# Mutating a nanobody against a TusA family sulfurtransferase

The target was a sulfurtransferase TusA family protein from Sporomusaceae.

Target sequence: MKRLDMRGLSCPIPLMKTKEAMDAGAVELEVVVDEPAAWENISKLAISQGWQWVCSAGEGEWTLTLRKNA

Starting nanobody, numbered sequentially: DVQLVESGGGLVQPGGSLRLSCAASGRTLSDDIVGWFRQAPGKEREFVVAIYKGGGIYDAVSLEGRFTISRDNAKNTVYLQINSLRPEDTAVYYCASSLRDIPRPRFREEDFDYWGQGTLVTVSS

Modelled complex:
């Protein structure tokens, strides 16, 4: 599993880095962001790519776990 | 008519577990966002967790991962597994569904279209 700490980075960087990891062959990712738009866009990306997503909302940050569907 | 019926509530001891069910009739939940809310005595109803139509899950980190949502499409039912129960988890638990396609977070009661009657969970001391 690959972990991406994207806190402190503005859209679209967290989305772009997540897509890059997917394209590079990752099958499971953990992505941490601190902007609401970032998790929303990454969840949309996951849906469009056939991946499952789970988002845990904390104070000012979100952790997404992304898993490629079989 | 659309109905959501919660079940599985009851009296439990601290540290115990319960699985709540939300069974739907009148529509297929697999196309909805389904969420669980709870309302403790004297408090506002608060969001617990939701499952999106694609299977994505959005939960409140303050619940420390003790609440797990799942969906059984064959039974048109959504479950909420509650583990490591504490007295502060005592509340009426409500199932709700939203017909809307959601790109944004769901935090408010106004975002849900259908509601169940609630099921009471009491954690003794």
């Amino acid at each position: 599993m690959k972990r991406l700490d994207m806190r402190g980075l503005s859209c679209p960087i967290p989305l772009m880095k997540t897509k890059e990891a997917m394209d590079a062959g990752a099958v499971e990712l953990e992505v941490v962001v601190d902007e609401p738009a970032a998790w929303e866009n990454i969840s949309k990306l996951a849906i469009s790519q056939g991946w499952q997503w789970v988002c845990s909302a904390g104070e000012g940050e979100w952790t997404l776990t992304l898993r490629k569907n079989a | 008519d659309v109905q959501l019926v919660e079940s599985g509530g009851g009296l439990v001891q601290p540290g115990g577990s319960l699985r709540l069910s939300c069974a739907a009739s009148g529509r297929t939940l697999s196309d909805d966002i389904v969420g669980w809310f709870r309302q403790a005595p004297g408090k506002e109803r608060e969001f617990v967790v939701a499952i999106y139509k694609g299977g994505g899950i959005y939960d409140a980190v303050s619940l420390e991962g003790r609440f797990t949502i799942s969906r059984d499409n064959a039974k048109n039912t959504v479950y909420l597994q509650i583990n490591s129960l504490r007295p502060e988890d005592t509340a009426v638990y409500y199932c709700a569904s939203s017909l809307r396609d959601i790109p944004r977070p769901r935090f408010r009661e106004e975002d849900f279209d259908y509601w169940g009657q609630g099921t009471l969970v009491t954690v003794s001391s």

All structures and binding effects here were computed rather than measured, and could be wrong.

## Y58W

Built from the starting design, Y58W was predicted to be the weaker binder. The nanobody's Tyr58, in CDR2, had nestled against the target's Trp39, Cys55, Ala57 and Trp62, hydrogen bonding to the last. The variant could not be placed reliably, perhaps because tryptophan was too bulky here.

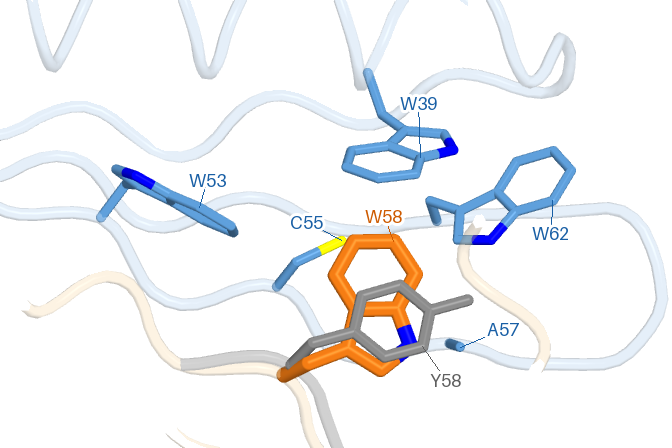
Y58W near the target's Trp39, Cys55 and Trp62, with the old side chain gray, the new one orange and target residues blue. Only one of the repeated predictions is pictured each time, with dashes for its possible hydrogen bonds; the description keeps to bonds found in a majority of the models.

## Y58R

With Y58R, predicted engagement fell far below the baseline. No dependable pose emerged. Arginine replaced the tyrosine ring with a flexible, charged chain, probably a poor partner for this largely nonpolar patch.

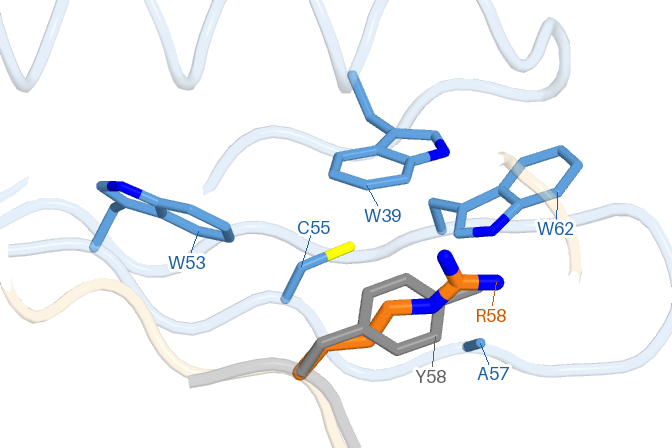
Y58R beside the target's Trp39, Ala57 and Trp62.

## G55F/G56Q

The G55F/G56Q variant probably bound much worse, according to the prediction. Both CDR2 glycines had only grazed the target's Trp53, and the variant's position was uncertain. Glycine permits tight turns and close approaches, so either added side chain could have disrupted the loop.

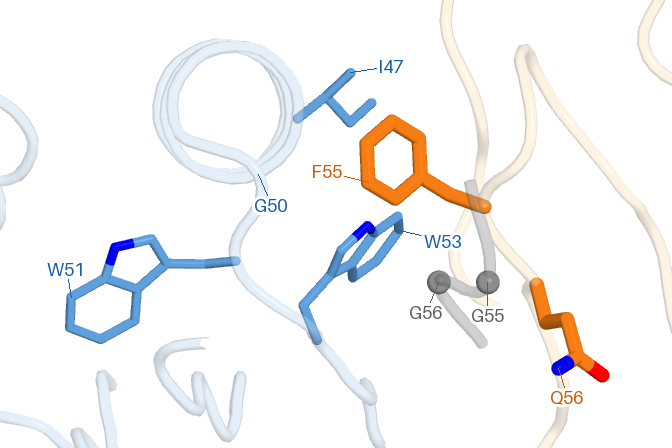
G55F/G56Q near the target's Ile47, Trp51 and Trp53.

## G55R

The computed outcome of G55R was a loss. Replacing just the nanobody's Gly55 was enough to leave the complex poorly defined, suggesting that the loop needed glycine's flexibility or small size here.

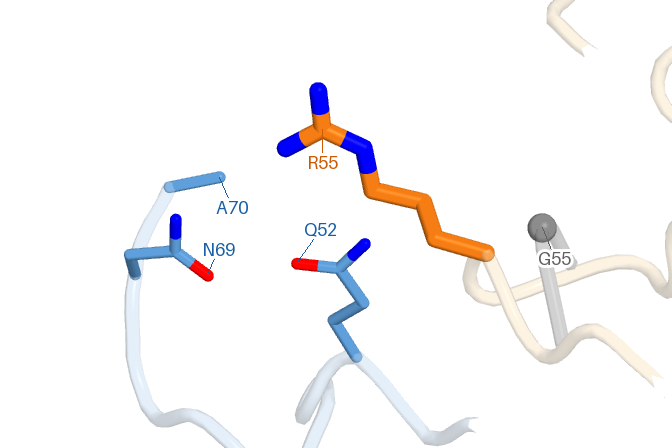
G55R with the target's Gln52, Asn69 and Ala70.

## Y52V/I57V

The binder with Y52V/I57V was expected to underperform the baseline. In CDR2, Tyr52 had rested on the target's Trp53, while Ile57 touched Val54 and made backbone hydrogen bonds with Trp53 and Cys55. The variant had no trustworthy pose. Smaller valines may have covered too little of this target strand, though neither mutation was tested alone.

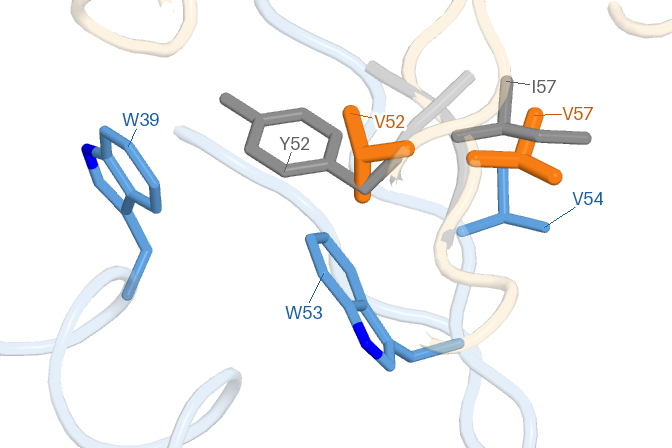
Y52V/I57V near the target's Trp39, Trp53 and Val54.

## G56F/P103H

Made from the same baseline, G56F/P103H was modelled as a far weaker binder. Gly56 had skimmed the target's Trp53, and Pro103, in CDR3, had scarcely reached its Glu40. With a ring protruding from each loop and no reliable pose, the damage could not be assigned to either.

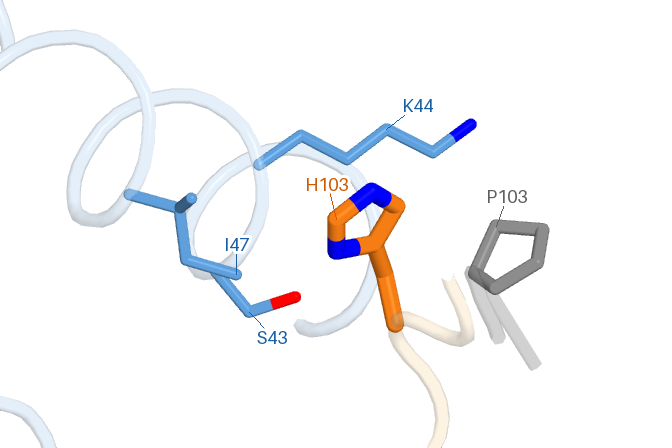
P103H beside the target's Ser43, Lys44 and Ile47.

## P103R

P103R brought a large improvement in predicted engagement. Where proline had hardly made contact, arginine lay along the target's helix, against Trp39, Glu40 and Lys44, and hydrogen bonded to Ser43. Its reach apparently outweighed the loss of packing between the nanobody's Val61 and the target's Ser56, and between its Pro105 and the target's Trp39. This variant became the baseline.

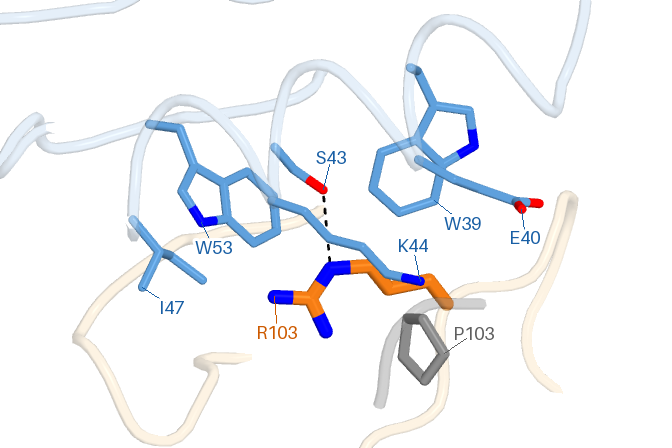
P103R with the target's Trp39, Glu40, Ser43 and Lys44.

## Y58L

Y58L was predicted to bind worse than the new baseline. Leucine kept the contacts with the target's Trp39 and Cys55 but lost Ala57 and Trp62, including the hydrogen bond. Being shorter and lacking a hydroxyl, it seemed to do only part of tyrosine's job.

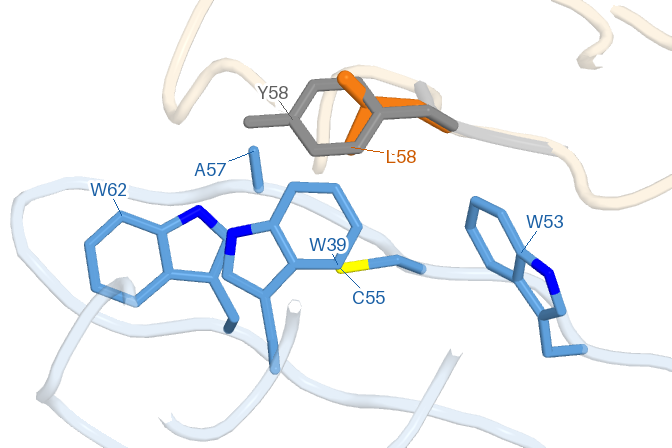
Y58L near the target's Trp39, Cys55, Ala57 and Trp62.

## Y52R/I57Q/D59N

The modelled result of Y52R/I57Q/D59N was a heavy loss. Besides putting polar side chains against the target's Trp53 and Val54, it altered the nanobody's Asp59, which had hydrogen bonded to Ser56 and to the backbone of Cys55 and Ala57. No convincing complex remained. Any of these mutations might have unsettled CDR2's pairing with the target strand.

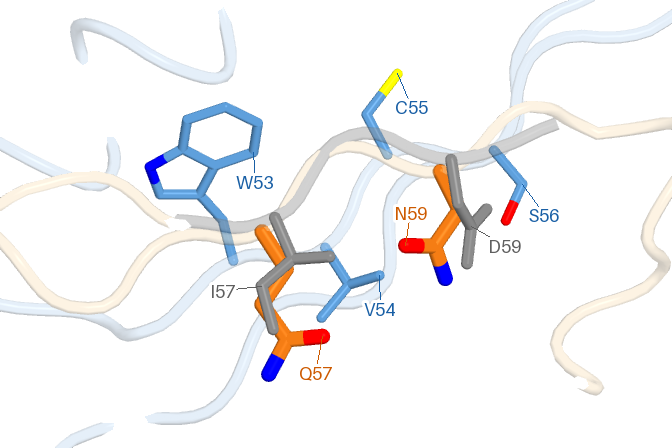
I57Q and D59N along the target's Trp53, Val54, Cys55 and Ser56.

## G56F

The binder with G56F fell far short of the baseline in the prediction. This time the phenylalanine came alone, and the pose was again unreliable. Gly56's faint contact with the target's Trp53 apparently did not signal room for a large ring.

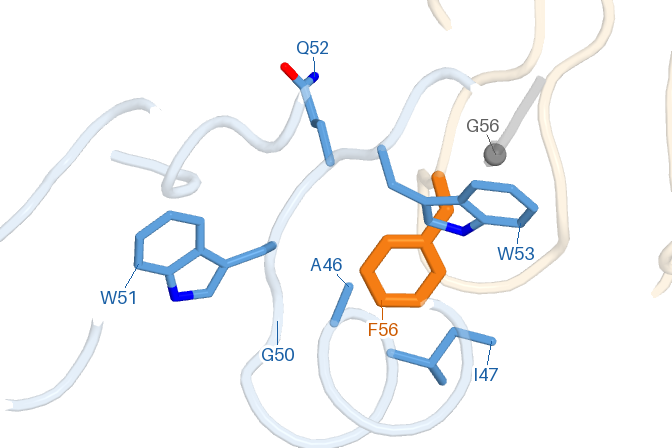
G56F near the target's Ile47, Trp51 and Trp53.

## G56V/Y58I/R103Y

G56V/Y58I/R103Y came out as a much weaker predicted binder. It replaced the sensitive Gly56, removed the hydroxyl of Tyr58 and gave up the arginine lying on the target's helix. Without a credible pose, these effects could not be separated.

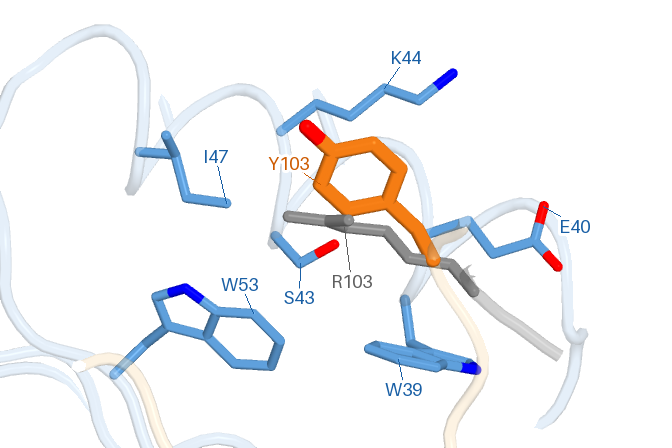
R103Y with the target's Trp39, Glu40, Ser43 and Lys44.

## R104K

With R104K, computed engagement was comparable to the baseline. Arg104, in CDR3, had brushed the target's Trp39 and Glu40, and lysine brushed only Trp39. Keeping the positive charge at such a peripheral position seemed to change little, and the baseline retained arginine.

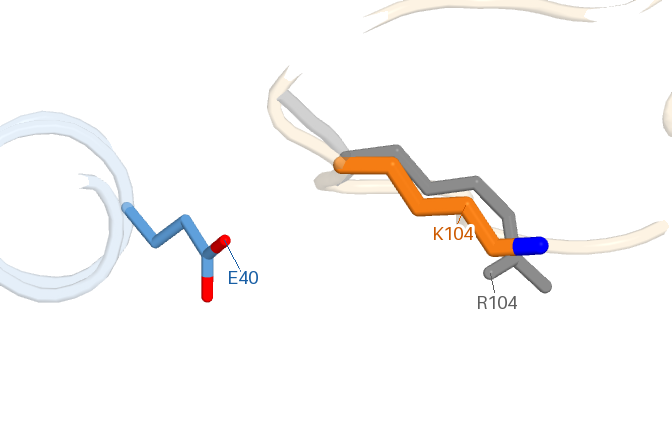
R104K near the target's Glu40.

## I57L

The I57L variant was expected to bind far worse. The nanobody's Ile57 had sat against the target's Val54 amid the backbone pairing, and leucine left that arrangement in doubt. The two are the same size, but isoleucine branches closer to the backbone and favors an extended strand. Since valine had also featured in a losing variant, both shape and size may have mattered.

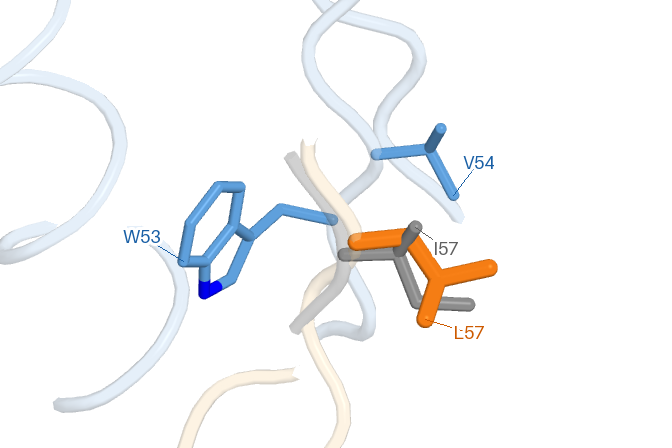
I57L beside the target's Trp53 and Val54.

## Y58L/R103F

The predicted outcome of Y58L/R103F was a loss. Leu58 again touched only the target's Trp39 and Cys55. Phe103 gave up arginine's hydrogen bond but lay against Trp39, Glu40, Ser43 and Lys44, and reached Trp53. The ring appeared to fit, yet the pair did not match the baseline.

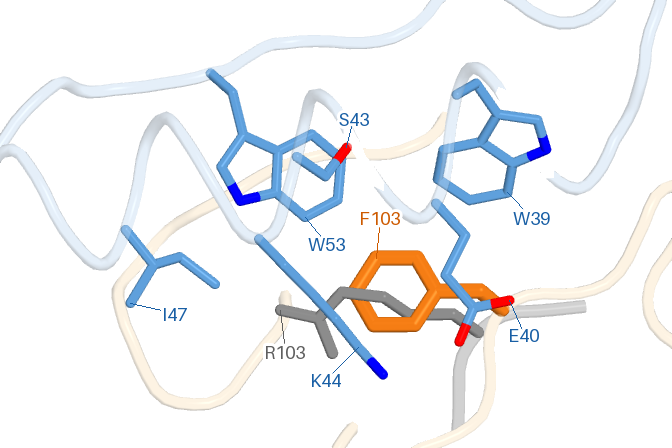
R103F with the target's Trp39, Glu40, Ser43, Lys44 and Trp53.

## G55M/R103T/R104E

The binder with G55M/R103T/R104E was modelled to trail the baseline badly. Its placement was uncertain, leaving several possible causes. Methionine replaced a CDR2 glycine, threonine lacked arginine's reach along the target's helix, and glutamate put a negative charge near the target's Glu40.

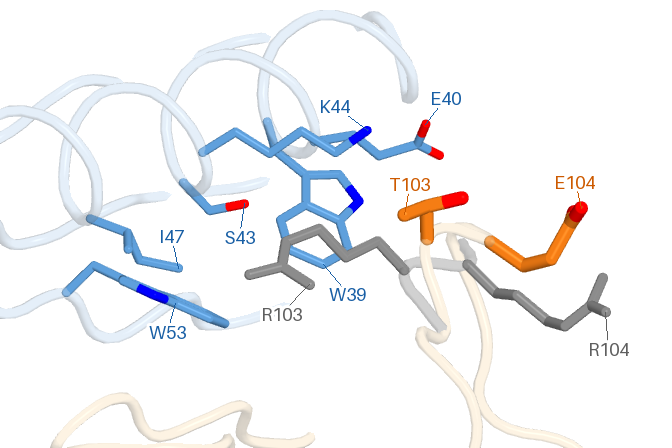
R103T and R104E, laid onto the earlier design's pose, near the target's Trp39, Glu40 and Lys44.

## Y58L/R103F/F107V

Built on the P103R baseline, Y58L/R103F/F107V was predicted to be the stronger binder. Leu58 met the target's Trp39 and Cys55, while Phe103 covered Trp39, Glu40 and Ser43. The only difference from the losing Y58L/R103F variant was F107V, in CDR3, so that mutation tipped the balance in this background.

The contacts did not explain why, since neither phenylalanine nor valine at 107 touched the target consistently. A smaller side chain may have let the loop settle differently. All three mutations were carried forward.

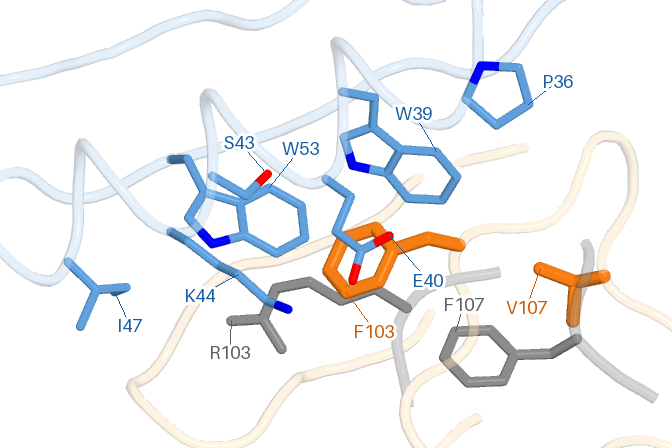
R103F and F107V with the target's Trp39, Glu40 and Ser43.

## I33V/L58Y/I102R

I33V/L58Y/I102R reduced predicted engagement relative to the new baseline. The restored Tyr58 regained the target's Ala57 and the hydrogen bond to Trp62, and Phe103 picked up Lys44. Position 33, in CDR1, had no lasting target contact either way, while Arg102, in CDR3, lost isoleucine's light touch on Trp39. The added contacts did not account for the loss, which may have come from changes in loop support.

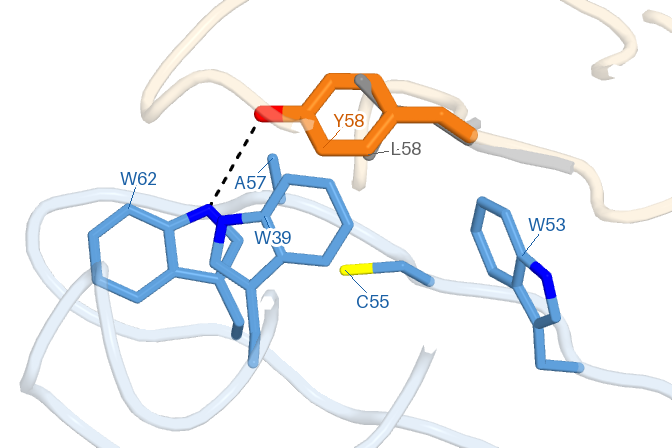
L58Y beside the target's Trp39, Cys55, Ala57 and Trp62.

## R104K/P105A

The R104K/P105A variant probably bound better than the baseline, by the prediction. Lys104, like arginine, only skirted the target's Pro36, Trp39 and Trp62. Position 105 switched partners: proline had leaned on Pro36, whereas alanine met Trp62, which Leu58 did not reach. The earlier neutral result for R104K hinted that alanine mattered more, perhaps by freeing the backbone, but P105A was never tested alone. Both mutations were kept.

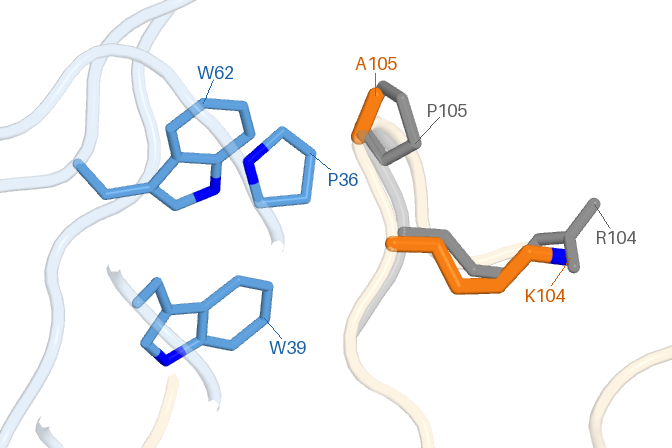
R104K/P105A near the target's Pro36, Trp39 and Trp62.

## The resulting design

That last variant was the best overall. It carried Y58L/P103F/R104K/P105A/F107V relative to the start and was predicted to bind far better, with a confidently modelled interface.

Final sequence: DVQLVESGGGLVQPGGSLRLSCAASGRTLSDDIVGWFRQAPGKEREFVVAIYKGGGILDAVSLEGRFTISRDNAKNTVYLQINSLRPEDTAVYYCASSLRDIFKARVREEDFDYWGQGTLVTVSS

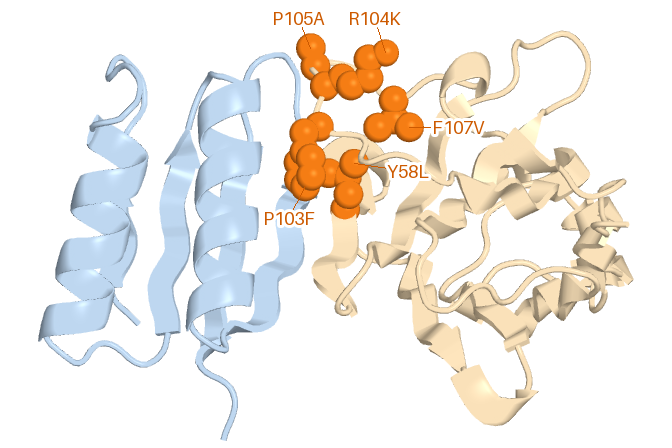
The final complex, with the target pale blue, the binder pale orange and side chains that differ from the start as orange spheres.

## What this target wants from a binder

The predictions favored a binder that paired its backbone with the target's strand from Trp53 to Ala57, using Ile57, Asp59 and the framework residue Val61. They favored keeping the binder's Tyr52 against Trp53, Ile57 against Val54 and Asp59 hydrogen bonded to Ser56. Binder position 58 called for a largely nonpolar side chain against Trp39 and Cys55. Tyrosine beat leucine in the direct comparison, although leucine served in the final combination.

On the target's helix, the models favored a large side chain at binder position 103, either arginine or, in the right background, phenylalanine, covering Trp39, Glu40 and Ser43. In the final design, Phe103 also reached the target's Trp53, Asp101 formed a salt bridge with its Lys44, and the small Ala105 touched its Trp62. Position 104 accepted arginine or lysine, and valine at 107 helped alongside Leu58 and Phe103 without steady contact of its own.

The predictions argued against replacing the binder's Gly55 or Gly56, putting tryptophan or arginine at 58, or exchanging Ile57 even for leucine.